The target is the sensor histidine kinase RcsC from unclassified Methanosarcinaceae.

Target sequence: MCGIDLGGLIFLGKILLVEDNSMNRELVKDILETFDCDVVGVEDGFKALSLIEKNEFDLILIDINLPKMNGVELAQKIRNSGYKYGKLVALTANECTLSGQRFQDVGFDGHIQKPFQINDFRKKVEKYLS

Starting binder sequence: SEEEIDEEAERELERMLEAGNDSFEAVFYLMARRPGGKFTARVRAAFREFLRRRRELDEAAEAAARQ

All structures and binding effects described here are computed, and only experiments could confirm them.

The first mutant, D22->S, is predicted to be tolerated, with about the same affinity as the start. D22, in a binder loop, rests against target Q117 and I118 and hydrogen bonds to the backbone of I118 and N119. Serine keeps the backbone-to-backbone bond with I118 and makes new bonds to Q117, which may offset those it loses. The starting design remains the reference, the best design so far and the basis for the next mutant.

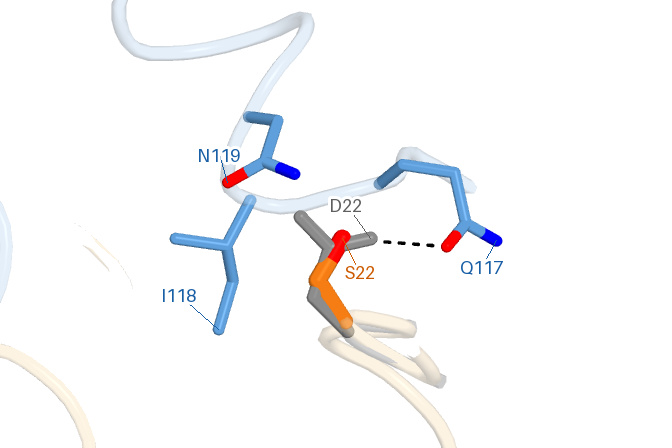
Binder D22->S beside target Q117, I118 and N119, with the old side chain in gray, the new one in orange and target residues in blue. Only one of the repeated predictions is pictured each time, with dashes for its possible hydrogen bonds; the text counts only contacts that most of the models share.

With F39->L, predicted affinity increases. In this binder loop, phenylalanine touches target M23, E26 and L27, whereas leucine keeps only the two nonpolar partners, M23 and L27. Binder F28 also loses its contact with L27. The smaller side chain may fit this hydrophobic patch more comfortably, even though it touches less. This mutant becomes the reference.

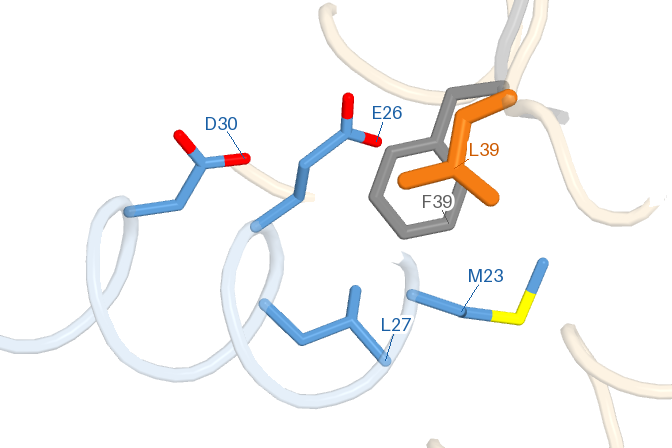
Binder F39->L with target M23, E26, L27 and D30.

F24->M/R44->K is less likely to bind, by the model. In the binder's second helix, F24 nestles among target L27, V28, I31 and F116; methionine gives up L27 and V28 and reaches I118. In the third helix, R44 lies against target D30 and forms a salt bridge with it, while lysine pairs with E26 instead. Either mutation could be responsible, and neither is kept.

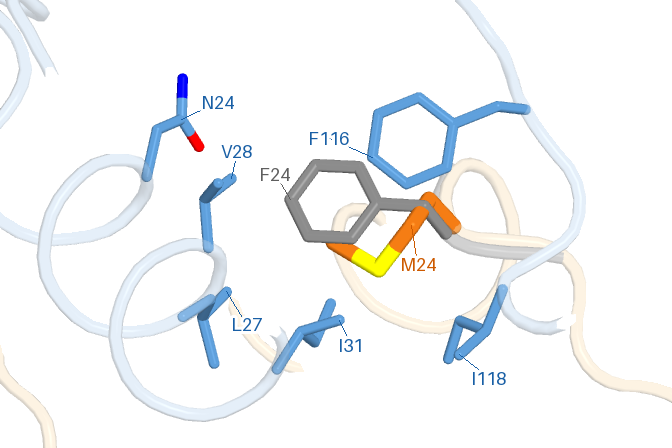
Binder F24->M among target N24, L27, V28, I31, F116 and I118.

F47->R is expected to reduce affinity. From the third helix, F47 covers target L27, D30 and I31. Arginine forms salt bridges with target E26 and D30 but leaves I31, and binder M31 and L39 both lose touch with target M23. The new charge pairs apparently do not repay the lost nonpolar packing, so F47 stays.

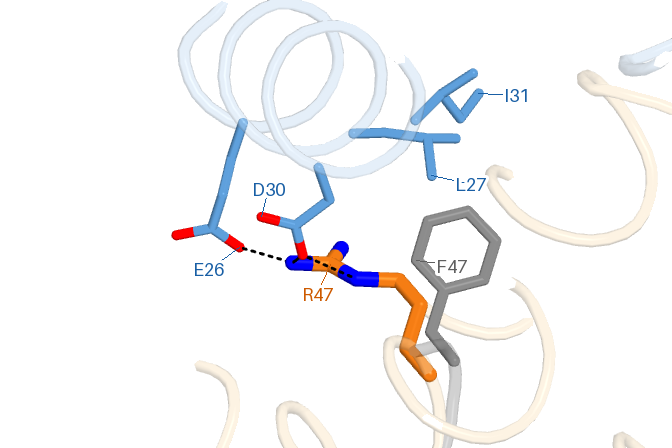
Binder F47->R facing target E26, L27, D30 and I31.

D22->F is predicted to be severely damaging. The model cannot place this mutant on the target with confidence, so its contacts are unknown. A bulky ring cannot supply the side-chain hydrogen bonds that aspartate or serine offers to the target's Q117 to N119 segment, and it may also crowd the backbone pairing there. The reference keeps D22.

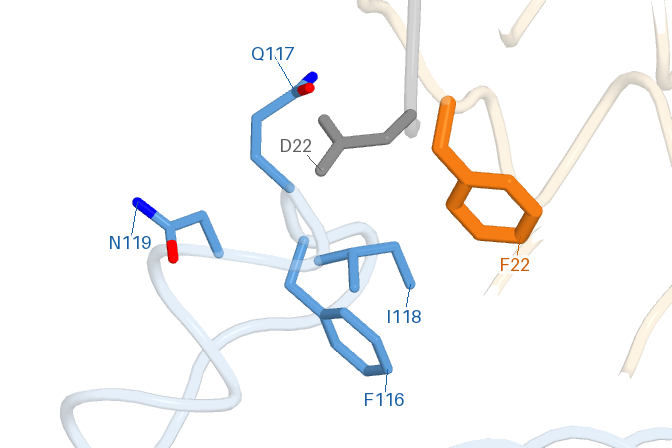
Binder D22->F with target F116, Q117, I118 and N119.

For S23->P/R44->E, predicted affinity decreases sharply, and again no reliable bound arrangement emerges. In the reference, the loop residue S23 makes a backbone hydrogen bond to target Q117, and R44 pairs with target D30. Proline could distort the loop, and glutamate would bring a negative charge to an acidic surface. Their effects cannot be separated, and both are dropped.

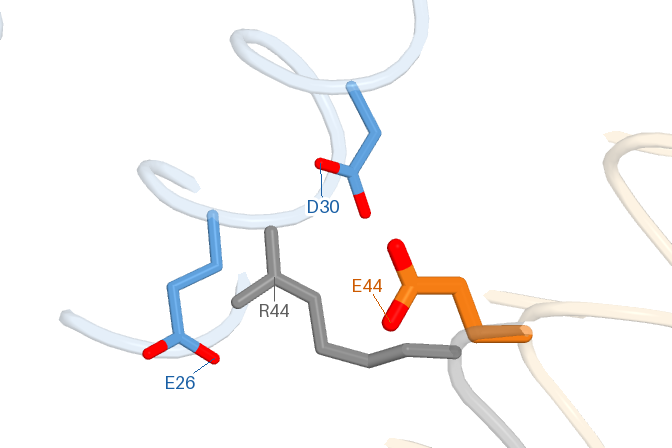
Binder R44->E near target E26 and D30, with the mutant laid onto the earlier design's pose.

The model finds F47->L/F50->L much less likely to bind. Both mutations lie in the third helix. L47 touches target T34 in place of L27, D30 and I31, while position 50 loses a glancing contact with target I118. Binder L51 also comes away from target I31. Losing the ring at 47 is a plausible cause, although F50 could matter for the binder's own fold. Both phenylalanines stay.

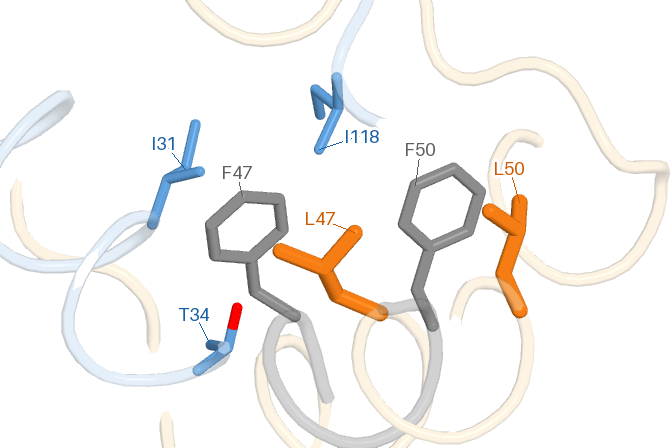
Binder F47->L/F50->L near target I31, T34 and I118, with the old binder laid onto the new pose.

D58->K is expected to hurt. Aspartate and lysine at this third-helix position both touch target N119, so the contacts alone do not explain the result. One possibility is that a positive charge is unwelcome near target R122 and K123. The mutation is set aside.

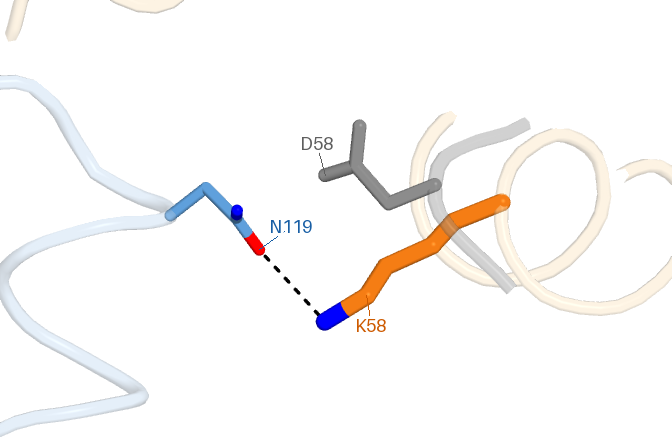
Binder D58->K next to target N119.

D58->E leaves predicted affinity essentially unchanged. Glutamate preserves the contact with target N119 and reaches far enough to form a salt bridge with R122. Taken with the lysine result, this suggests that an acidic residue suits the site, though an extra salt bridge need not bring a net gain. The reference retains D58.

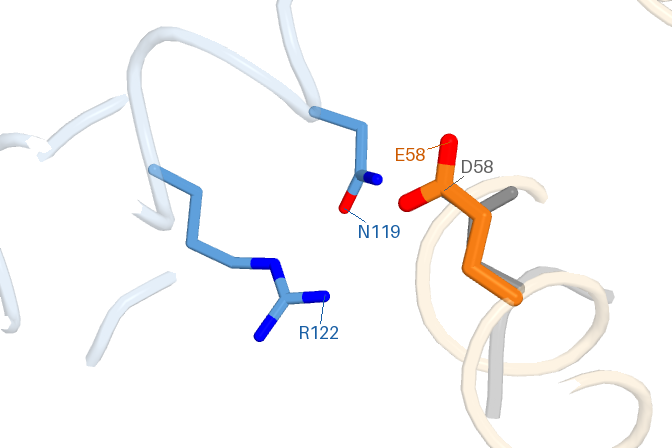
Binder D58->E next to target N119 and R122.

R44->L is expected to reduce affinity greatly. Leucine only grazes target D30 and T34 and cannot make arginine's salt bridge to D30. Contacts shift elsewhere too: binder S23 loses its bond to target Q117, and M31 and L39 part from target M23. As a single mutation, this suggests that R44 helps hold the whole binder in position, and the arginine is retained.

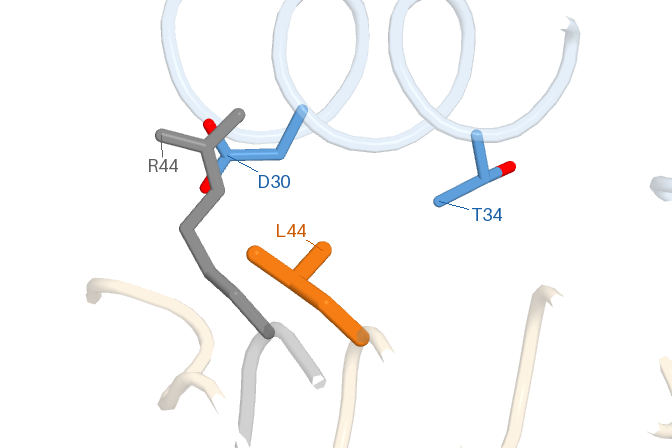
Binder R44->L near target D30 and T34, with the old binder laid onto the new pose.

F28->Q is predicted to be advantageous. The second-helix phenylalanine leans on target M23 and N24, whereas glutamine hydrogen bonds to N24. An amide is probably a better partner for that polar side chain than an aromatic ring is. The gain comes despite the loss of a salt bridge between binder R48 and target E33, and Q28 joins L39 in the reference.

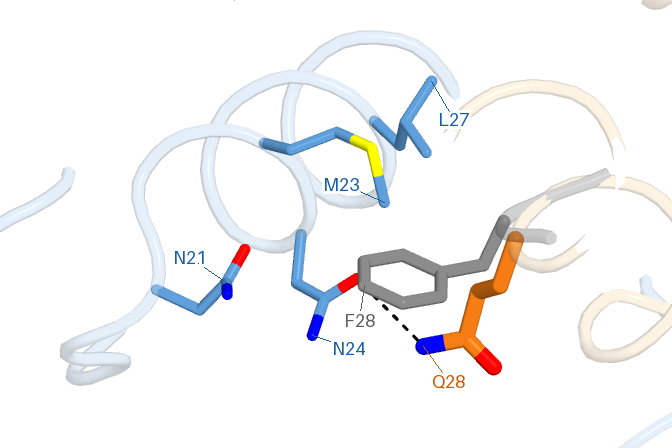
Binder F28->Q with target N21, M23, N24 and L27.

G37->L makes no appreciable difference to predicted binding. Glycine in this binder loop only skims target M23, and leucine does no more. The added bulk seems to find no surface to cover, and it is not carried forward.

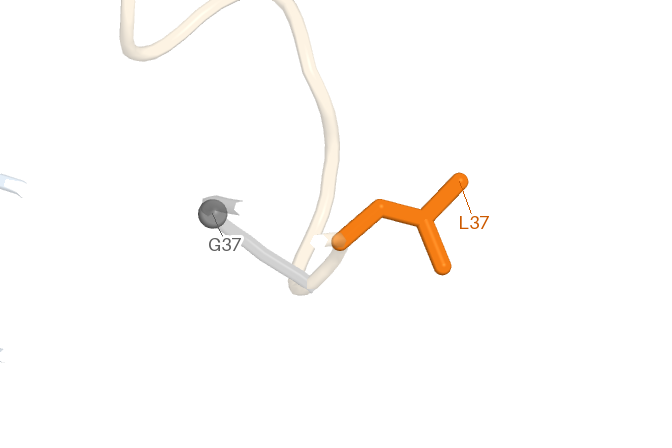
Binder G37->L, with the old binder laid onto the new pose and no target residue close enough to draw.

A9->I/A26->E is expected to enhance affinity. Neither position 9 in the binder's first helix nor position 26 in its second has a steady target contact, before or after, so the contacts offer no explanation. An effect on the binder's own fold is conceivable, but neither mutation can be credited alone. Both enter the reference.

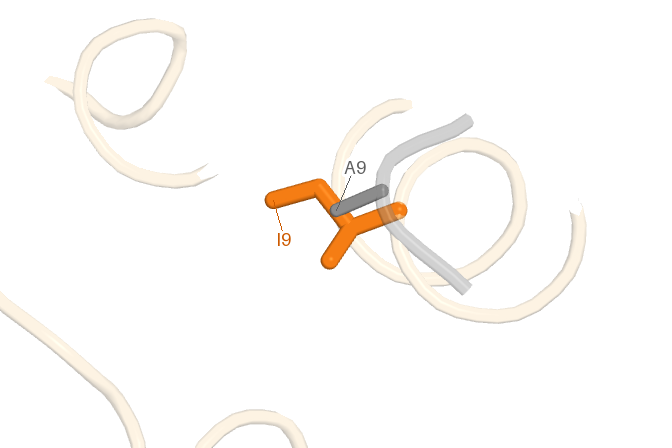
Binder A9->I, with no target residue close enough to draw.

F24->M/A32->T is about as likely to bind as the reference, by the model. This time methionine keeps target L27, I31 and F116, including the backbone bond to F116, and loses only V28. Further along the second helix, threonine settles against target M23, which alanine scarcely reached. Methionine may be adequate when it holds L27, or threonine may compensate for it. The reference is unchanged.

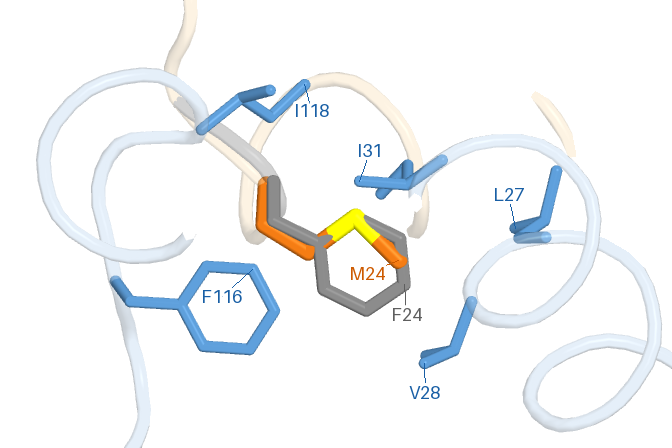
Binder F24->M among target L27, V28, I31, F116 and I118.

R54->A is predicted to be neutral. The third-helix arginine has no lasting target contact, while alanine makes a backbone hydrogen bond to target N119, which binder D22 also engages more closely. Meanwhile, binder R44, R48 and R55 each lose a contact, with target E26, D30 and T34 respectively. Gains and losses may cancel, and R54 stays.

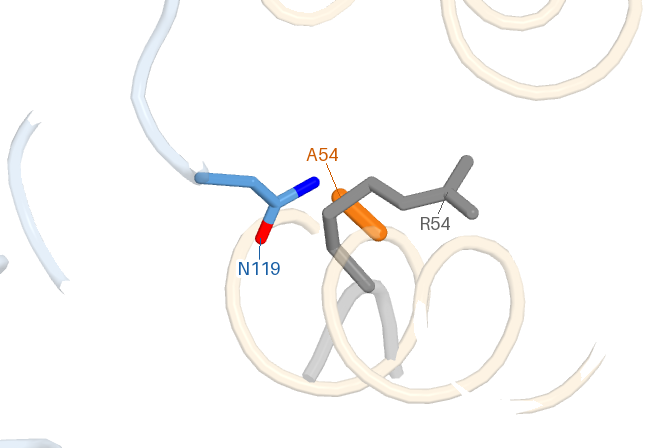
Binder R54->A beside target N119.

With R44->Y/E59->W, predicted affinity decreases. Tyrosine still touches target E26, as arginine does in the current reference, but the salt bridge to D30 is gone. Further along the third helix, tryptophan reaches target L6, where glutamate had no steady partner. Binder V27 and F47 also lose target L27 and I118 respectively. The missing salt bridge fits the other results at 44, although tryptophan may share the blame. Neither mutation is kept.

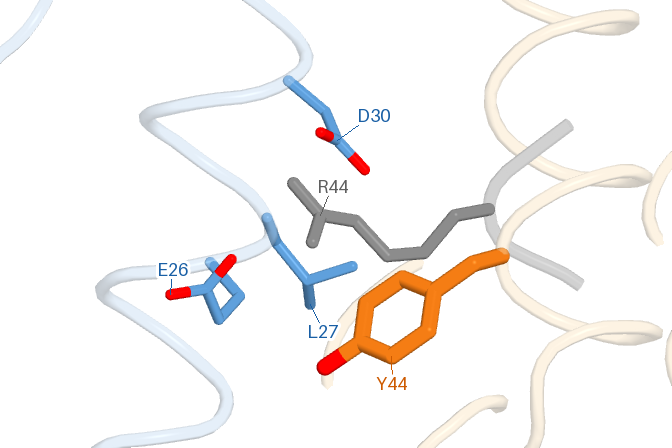
Binder R44->Y with target E26, L27 and D30.

The best design overall carries A9->I/A26->E/F28->Q/F39->L. By the model, it is far more likely to bind than the start, and its interface is predicted with confidence.

Final binder sequence: SEEEIDEEIERELERMLEAGNDSFEEVQYLMARRPGGKLTARVRAAFREFLRRRRELDEAAEAAARQ

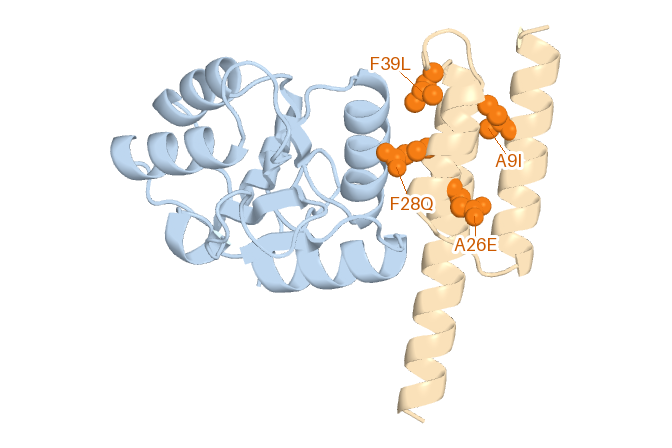
The whole final complex, with the target in pale blue, the binder in pale orange and the side chains that differ from the start as orange spheres.

The predictions favor a binder that covers the target's hydrophobic surface at M23, L27, V28, I31, F116 and I118. Binder F24 and F47 carry the center of this patch, supported by V27, M31 and L51. Position 47 does best as phenylalanine among the residues tried, while leucine is preferred to phenylalanine at 39. Methionine at 24 is tolerated in only one of two combinations. The I9 and E26 pair on the binder is also favored, for reasons the interface does not reveal.

Around that center, the predictions favor matched polar partners: arginine at 44 for target D30, glutamine at 28 for target N24, a small hydrogen-bonding residue such as aspartate or serine at 22 for target Q117 to N119, and an acidic residue at 58. They argue against a bulky ring at 22, a positive charge at 47 or 58, and any replacement at 44 that gives up the salt bridge to target D30.